# Design review: an antibody Fv against a Chryseobacterium nuclear transport factor 2 family protein

A lone tryptophan marks the site, a largely hydrophobic surface of strands and helices with a stretch rich in acidic residues alongside. The target is a nuclear transport factor 2 family protein from Chryseobacterium, possibly a single domain of it.

Target sequence: MKNADTIMIKSVFADNAILQTITKSDVVKTEKLQNFLSSFSKLSKNDADEKIKFEAINIDGNLASVFTPYEFYYKGKFSHCGANSFQLVKQNNVWKIQYLIDTRRTNCNK

Starting Fv: VH: EVQLVESGGGLVQPGGSLRLSCAASGFRLLVASIHWVRQAPGKGLEWVAYIFELFSLTSYADSVKGRFTISADTSKNTAYLQMNSLRAEDTAVYYCARARFSLFLLLYFDYWGQGTLVTVSS VL: DIQMTQSPSSLSASVGDRVTITCRASQSIYSKLAWYQQKPGKAPKLLIYSASSLQSGVPSRFSGSGSGTDFTLTISSLQPEDFATYYCQQYYSLPFTFGQGTKVEIK

Modelled complex:
Amino acid sequence: MKNADTIMIKSVFADNAILQTITKSDVVKTEKLQNFLSSFSKLSKNDADEKIKFEAINIDGNLASVFTPYEFYYKGKFSHCGANSFQLVKQNNVWKIQYLIDTRRTNCNK
Amino acid sequence: EVQLVESGGGLVQPGGSLRLSCAASGFRLLVASIHWVRQAPGKGLEWVAYIFELFSLTSYADSVKGRFTISADTSKNTAYLQMNSLRAEDTAVYYCARARFSLFLLLYFDYWGQGTLVTVSS
Amino acid sequence: DIQMTQSPSSLSASVGDRVTITCRASQSIYSKLAWYQQKPGKAPKLLIYSASSLQSGVPSRFSGSGSGTDFTLTISSLQPEDFATYYCQQYYSLPFTFGQGTKVEIK
């Protein structure tokens, strides 16, 4: 059985999208899209939930920059927070994620 | 303050058309997932369609595919439901709702409009 | 499509009672379940998401439990403003589907 998130998630990424995370030790790690999609499928099955805010949205033609603070929950329990920074491109009149970099941390002043 | 206000409901004959509007305030529709959910008189809730404009994503319930079209005008912060070839079973209060959005997840509805009544009868 | 079955379809209770409503999915939806409250003439209002997480602004007398296929909404001490119809909704897969509803009436 397919869930709504799994079917949709691949379609929102550009084919050559770059995904990165800034780790706790300030090292930038790059993840391949295929690995990300595999991990996302597992998280979806394990009741992952990400609460985001759209703090900034800037659009110039076929380019968009979107910044979203987030909180991530796993099996109903708080896991971590951070922010996502997206660069989107419009291809064939459809926006795709070209670049995503995020931070993550556990001290979120809850 | 997040608000959703539906309009455009009314009485229409079978085979007719109506366009419903969902005017949003307190958030940008461009980055929101907007759903239409309907409730026939005295009945439960039925999901109809959604749009997430940023990624040009739409989907429809089988009962309305080919007859209904969801769209958005981000300059007016308004979503629309074009309903064609209306049938008696389409009679319902139509709500628009904002799904709580995670980038990678379609989620539950955290805000709902007040609804607009569509009556399809001879 | 995932079928959602609520029980009971209605119940009568007094202020102060503990009320339990159940919701069963035709297949596992993990914890991707929400509960809504709807009063006559009004839109639904979100109470619980992710099966057990309380929406901001919802009184703590509301709680949810369950995962997989069997879920429960509990009102620990029913208040006059809690007389309403309650719906569960799965958001695991499209189309999103709702239970038939449970009407909670004053005894």

Every structure and binding effect described here is computed, and however reasonable they look, none has been measured. Numbering runs sequentially along each chain, with antibody residues labelled heavy or light. Each step is compared with the parent sequence, the best design up to that point.

## 1. Light Tyr92 to Thr

Light Tyr92, in CDR-L3, rests against target Asn3 and shares a backbone hydrogen bond with target Ala4. With threonine the design scores level with the parent sequence, which is kept. The smaller residue holds no lasting contact, so this attachment to the target's N-terminus appears dispensable.

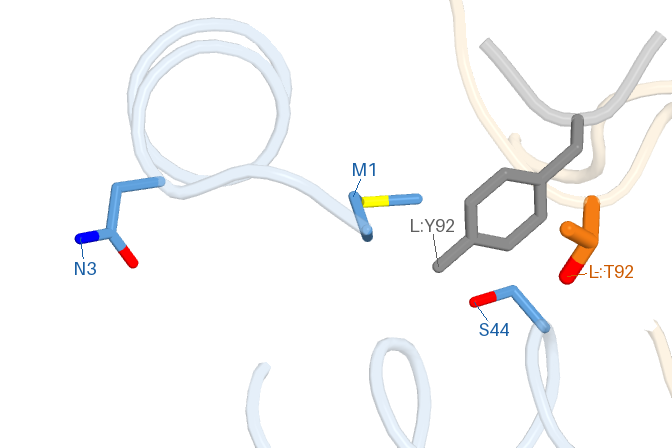
Light Tyr92 (gray) to Thr (orange), with target Met1, Asn3 and Ser44 in blue. In every panel, a dashed line is a polar contact in that particular model; only those that persist from model to model count as bonds in the text.

## 2. Heavy Leu107 to Lys

In CDR-H3, heavy Leu107 only grazes target Asp49. Lysine is expected to help and enters the parent sequence.

It forms a salt bridge with target Asp49 and a hydrogen bond to the backbone of target Glu50, while heavy Ser102 loses its own bond to that backbone. Heavy Tyr108 also gains a hydrogen bond to the aspartate. The likely benefit is that an underused hydrophobic group beside a carboxylate becomes a complementary charge.

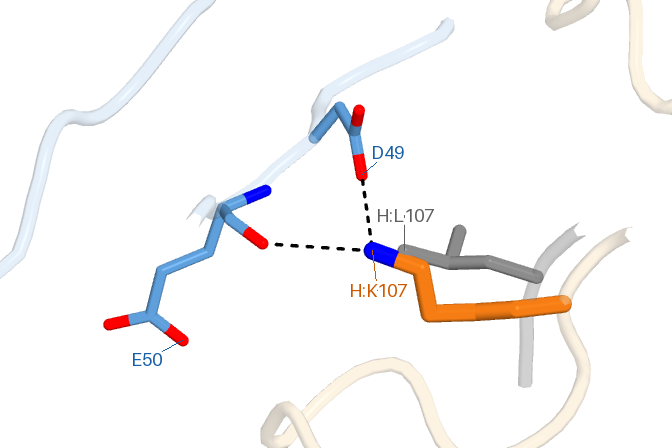
Heavy Leu107 to Lys, beside target Asp49 and Glu50.

## 3. Heavy Phe104 to Pro and light Ser93 to Gly

Heavy Phe104, in the middle of CDR-H3, lies against target Phe40, Leu43, Ser44, Ala48, Asp49, Glu50 and Phe72. Light Ser93, in CDR-L3, just brushes target Ala4. Together the replacements score below the parent sequence, and both are dropped.

Proline retains only target Phe40, and glycine has no stable partner. Lost aromatic packing is the most plausible cause, although both replacements also alter backbone flexibility and neither is tested alone.

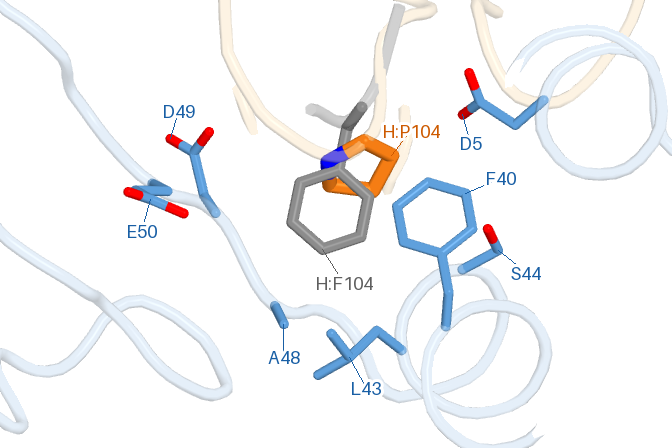
Heavy Phe104 to Pro, with target residues including Phe40, Leu43, Ser44 and Glu50.

## 4. Heavy Leu106 to Trp

Heavy Leu106 of CDR-H3 touches target Ala4, Asp5 and Met8, and its backbone hydrogen-bonds to that aspartate. Tryptophan is expected to make little difference, so leucine stays.

The indole contacts only target Met8. Heavy Phe104 and Leu105 gain packing, while heavy Tyr108 loses its hydrogen bond to target Asp49. The extra bulk seems to redistribute contacts without improving the overall fit.

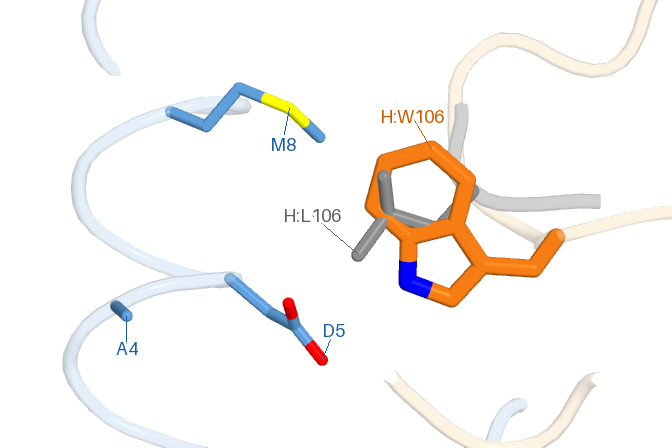
Heavy Leu106 to Trp, near target Ala4, Asp5 and Met8.

## 5. Heavy Leu103 to Phe

Heavy Leu103, also in CDR-H3, sits against target Ile9 and Phe36. The phenylalanine variant scores about even with the parent sequence and is not adopted.

Its ring meets a different hydrophobic group, target Val12, Phe13 and Ile97, while heavy Leu106 loses its backbone bond to target Asp5. This surface apparently accepts more than one nonpolar arrangement.

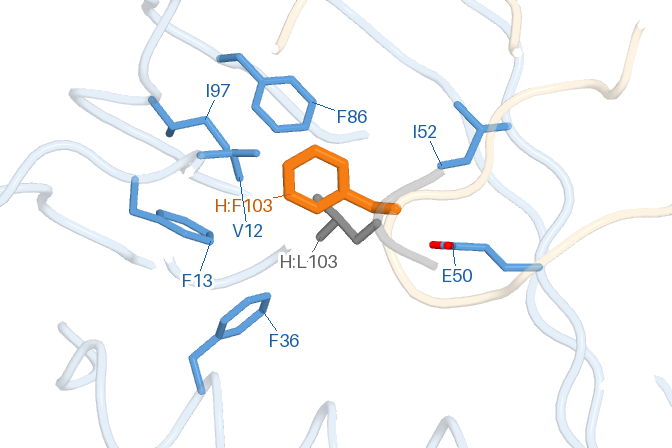
Heavy Leu103 to Phe, among target residues including Val12, Phe13, Phe36 and Ile97.

## 6. Heavy Tyr50 to Glu

Heavy Tyr50, in CDR-H2, makes only marginal contact with target Met8. The replacement is expected to hurt, and tyrosine remains.

Glutamate finds no steady contact. CDR-H1 gains some packing, but heavy Ser102 and Leu106 lose contacts. The direct interaction explains little here. The tyrosine may support neighboring loops, or a charge may be unwelcome so near a hydrophobic surface.

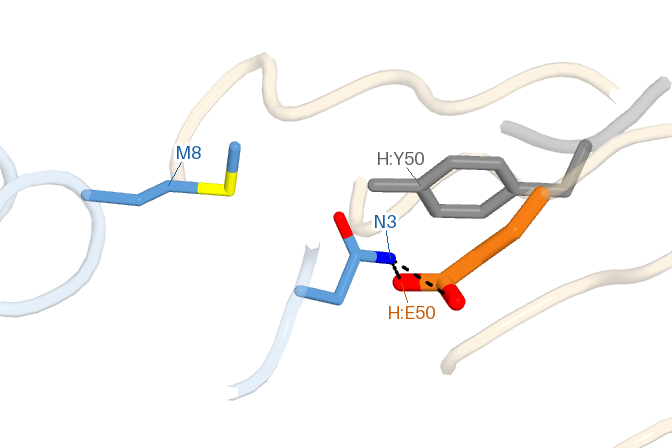
Heavy Tyr50 to Glu, with target Asn3 and Met8.

## 7. Heavy Leu103 to Lys

This step puts a charge where heavy Leu103 meets target Ile9 and Phe36. It scores far below the parent sequence and is discarded.

Lysine lies against target Asn84 and Phe86, hydrogen-bonds to the asparagine, and bonds through its backbone to target Glu50. It forms no salt bridge, however. These hydrogen bonds probably cannot repay the cost of stripping water from a charged amine in such nonpolar surroundings.

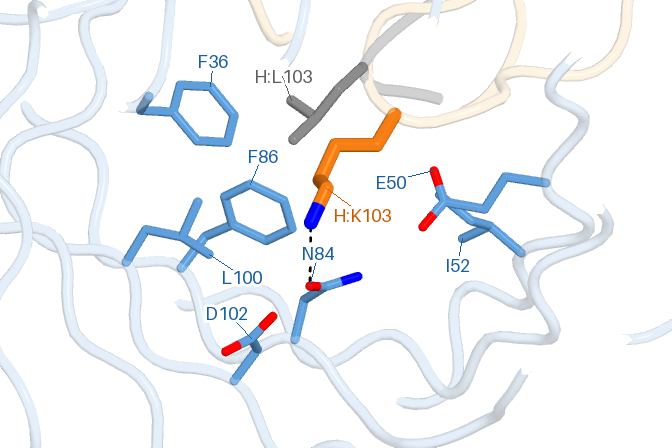
Heavy Leu103 to Lys, with target residues including Phe36, Glu50, Asn84 and Phe86.

## 8. Heavy Ser102 to Asn

The small CDR-H3 residue heavy Ser102 is tucked against target Glu50. Asparagine scores below it, leaving the parent sequence unchanged.

The new residue hydrogen-bonds to target Asp49 and the Glu50 backbone, and reaches target Ile52. Meanwhile heavy Tyr108 loses its bond to that same aspartate, and heavy Leu106 loses its bond to target Asp5. The larger side chain may be winning its contacts at the expense of the rest of the loop.

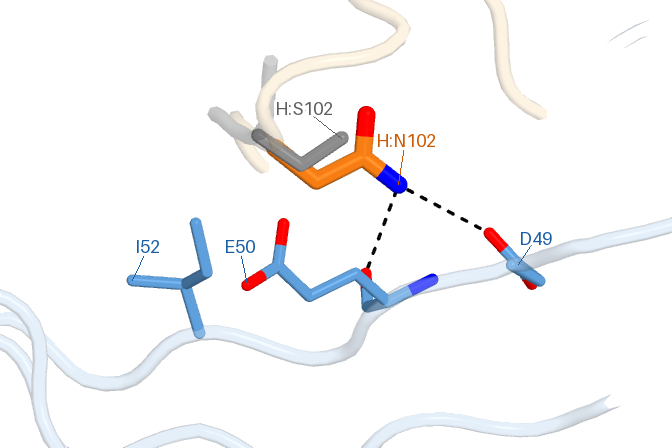
Heavy Ser102 to Asn, alongside target Asp49, Glu50 and Ile52.

## 9. Heavy Leu106 to Phe

Phenylalanine replaces heavy Leu106 at its contact with target Ala4, Asp5 and Met8. Neither help nor harm is expected, and leucine is retained.

The ring touches target Asp5 and Met8, the backbone hydrogen bond disappears, and the Fv shifts on the target. As with tryptophan, gains and losses elsewhere seem to cancel, suggesting that a larger hydrophobic group has little to offer here.

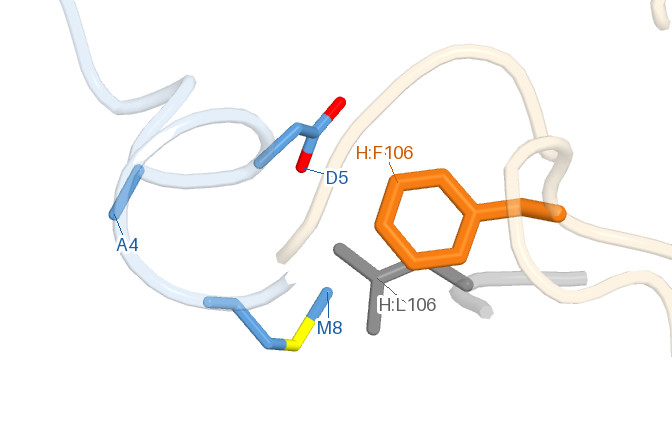
Heavy Leu106 to Phe, next to target Ala4, Asp5 and Met8.

## 10. Heavy Leu103 to Trp

Heavy Leu103, in contact with target Ile9 and Phe36, now takes the largest aromatic side chain. The design scores on a par with the parent sequence, which stands.

Tryptophan keeps those partners and adds target Phe13, Phe40, Glu50, Phe86, Ile97 and Leu100. Elsewhere, heavy Tyr108 and light Lys32 lose contacts, which may offset the gain. Across the variants at this position, nonpolar character appears to matter more than size.

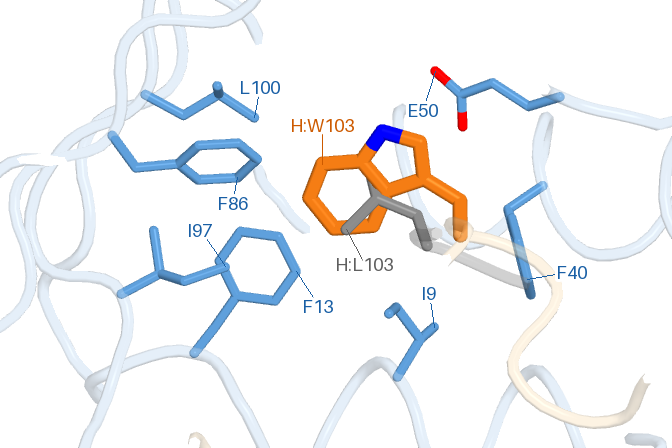
Heavy Leu103 to Trp, among target residues including Ile9, Phe13, Phe40 and Phe86.

## 11. Heavy Phe101 to Tyr

Heavy Phe101 of CDR-H3 lies on the target's strand residue Ile52 and on its Phe54 and Phe86. Adding a hydroxyl gives a design that scores above the parent sequence and succeeds it.

Tyrosine keeps target Ile52 and Phe54 but makes no hydrogen bond to the target. Heavy Ser56 gains one to the backbone of target Trp95, heavy Leu30 and Phe104 gain packing, and heavy Leu106 loses contacts. The local contacts do not explain the improvement. A more polar group here may let the wider interface settle differently.

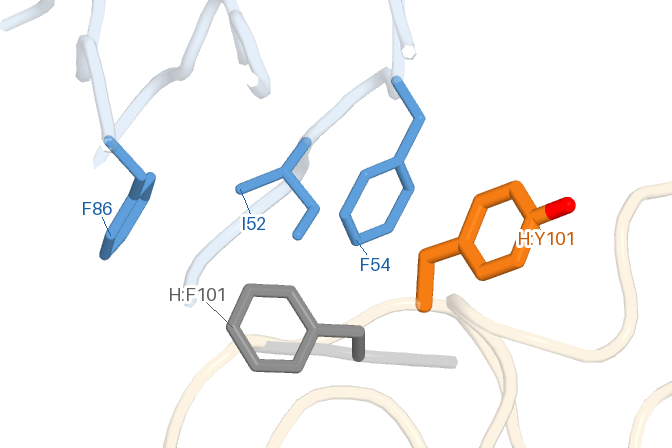
Heavy Phe101 to Tyr, with target Ile52, Phe54 and Phe86.

## 12. Light Tyr30 to Thr

In CDR-L1, light Tyr30 leans on target Asn46 and Asp47 and hydrogen-bonds to the asparagine. This replacement is expected to help and is carried forward.

Threonine both touches and hydrogen-bonds to target Asp47, while heavy Leu105 loses contact with target Ser44. A short side chain bearing a hydroxyl probably suits this acidic loop better than a long aromatic one.

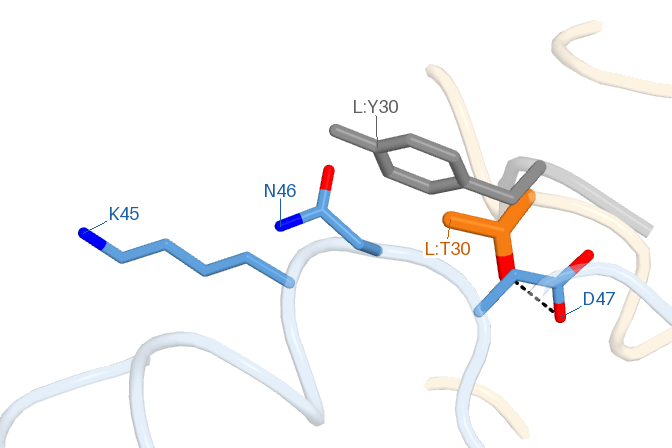
Light Tyr30 to Thr, beside target Lys45, Asn46 and Asp47.

## 13. Heavy Leu57 to Thr

Heavy Leu57, in CDR-H2, covers Met8 and Val12 on one face of a target helix. Threonine is expected to hurt badly, so the parent sequence keeps leucine.

The shorter residue still reaches target Met8 but loses Val12. Uncovering part of this hydrophobic face and placing a hydroxyl beside it is the likely cost, though the effect is large for so modest a change in contacts.

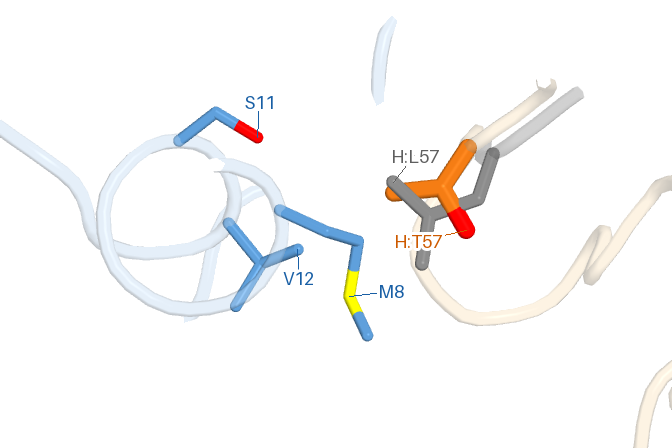
Heavy Leu57 to Thr, near target Met8, Ser11 and Val12.

## 14. Heavy Lys107 to Gln and light Ser50 to Lys

Heavy Lys107 holds the salt bridge to target Asp49 and a hydrogen bond to the target Glu50 backbone. Light Ser50, in CDR-L2, scarcely reaches the aspartate. The pair scores above the parent sequence, and both replacements are kept.

Light Lys50 now supplies the salt bridge, and heavy Gln107 hydrogen-bonds to the same residue. Heavy Arg100 joins in, pairing with target Asp49 and bonding to the Glu50 backbone. This fuller network plausibly accounts for the gain, but neither replacement can be credited alone.

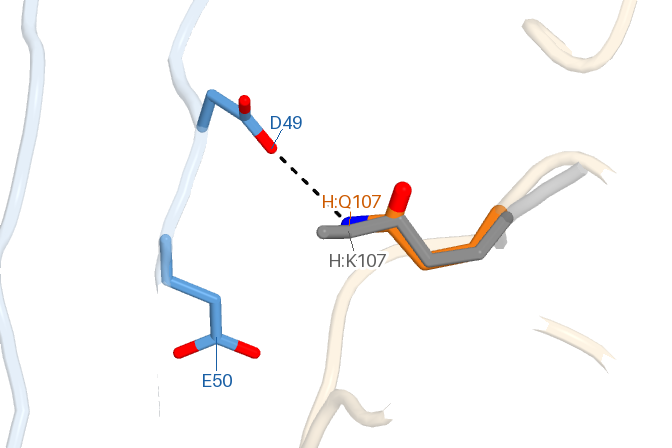
Heavy Lys107 to Gln, with target Asp49 and Glu50.

## 15. Light Ser31 to Thr

Light Ser31 of CDR-L1 hydrogen-bonds to target Asp47 through both backbone and side chain. Threonine scores much the same, and serine stays. The bonds persist and some packing against the aspartate is added, suggesting that the extra methyl group is tolerated but contributes little.

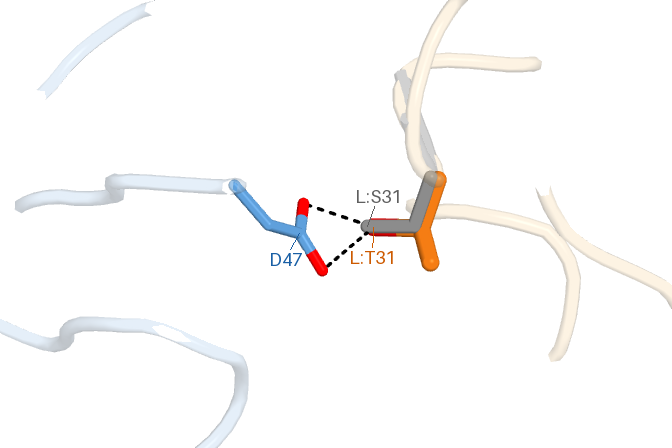
Light Ser31 to Thr, next to target Asp47.

## 16. Heavy Tyr101 to Glu

Heavy Tyr101 rests on target Ile52 and Phe54. No appreciable change is expected from glutamate, and the parent sequence retains tyrosine.

Glutamate touches only target Ile52, and heavy Phe104 loses a backbone hydrogen bond to target Glu50. Since tyrosine improves on phenylalanine and glutamate roughly matches tyrosine, this position may favor a polar tip without needing a ring.

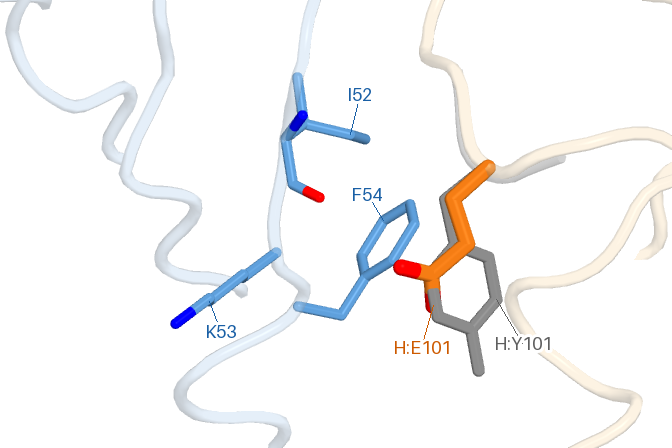
Heavy Tyr101 to Glu, alongside target Ile52, Lys53 and Phe54.

## The final design and what the target wants

The best design comes from step 14. Relative to the start it carries heavy Phe101 to Tyr, heavy Leu107 to Gln, light Tyr30 to Thr and light Ser50 to Lys. It scores far above the starting Fv, and its interface is predicted with confidence.

Final Fv: VH: EVQLVESGGGLVQPGGSLRLSCAASGFRLLVASIHWVRQAPGKGLEWVAYIFELFSLTSYADSVKGRFTISADTSKNTAYLQMNSLRAEDTAVYYCARARYSLFLLQYFDYWGQGTLVTVSS VL: DIQMTQSPSSLSASVGDRVTITCRASQSITSKLAWYQQKPGKAPKLLIYKASSLQSGVPSRFSGSGSGTDFTLTISSLQPEDFATYYCQQYYSLPFTFGQGTKVEIK

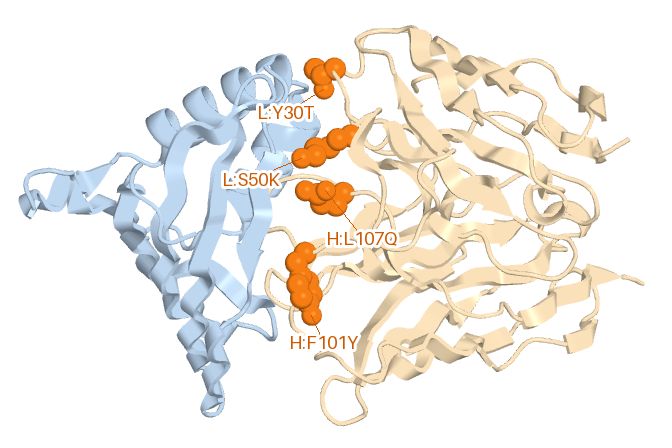
The whole final complex, with the target in pale blue, the Fv in pale orange and side chains that differ from the start as orange spheres.

The predictions favor nonpolar heavy-chain residues over the target's hydrophobic surface. In the final model, heavy Phe104 sits among target Ile9, Phe13, Phe36, Phe40 and Ile97. Heavy Leu103 meets target Ile52, Phe54 and Phe86, and aromatic replacements there score about as well. Heavy Leu57 spans target Met8 and Val12. Heavy Val31, Leu54 and Phe55 extend the packing, though no step tests them.

Along the acidic stretch, the predictions favor hydrogen-bond donors and positive charge. Small hydroxyl residues at light 30 and 31 serve target Asp47, while light Lys50, heavy Arg100 and heavy Gln107 surround target Asp49. Heavy 101 accepts tyrosine or glutamate, and heavy 106 and light 92 tolerate the replacements tried.

The predictions most strongly disfavor lysine at heavy 103 and a short polar residue such as threonine at heavy 57. They also argue against glutamate at heavy 50, asparagine at heavy 102, and proline at heavy 104 combined with glycine at light 93. Added bulk alone brings no predicted gain at heavy 103 or 106, and matching each side chain to the local chemistry appears to matter more than adding contacts.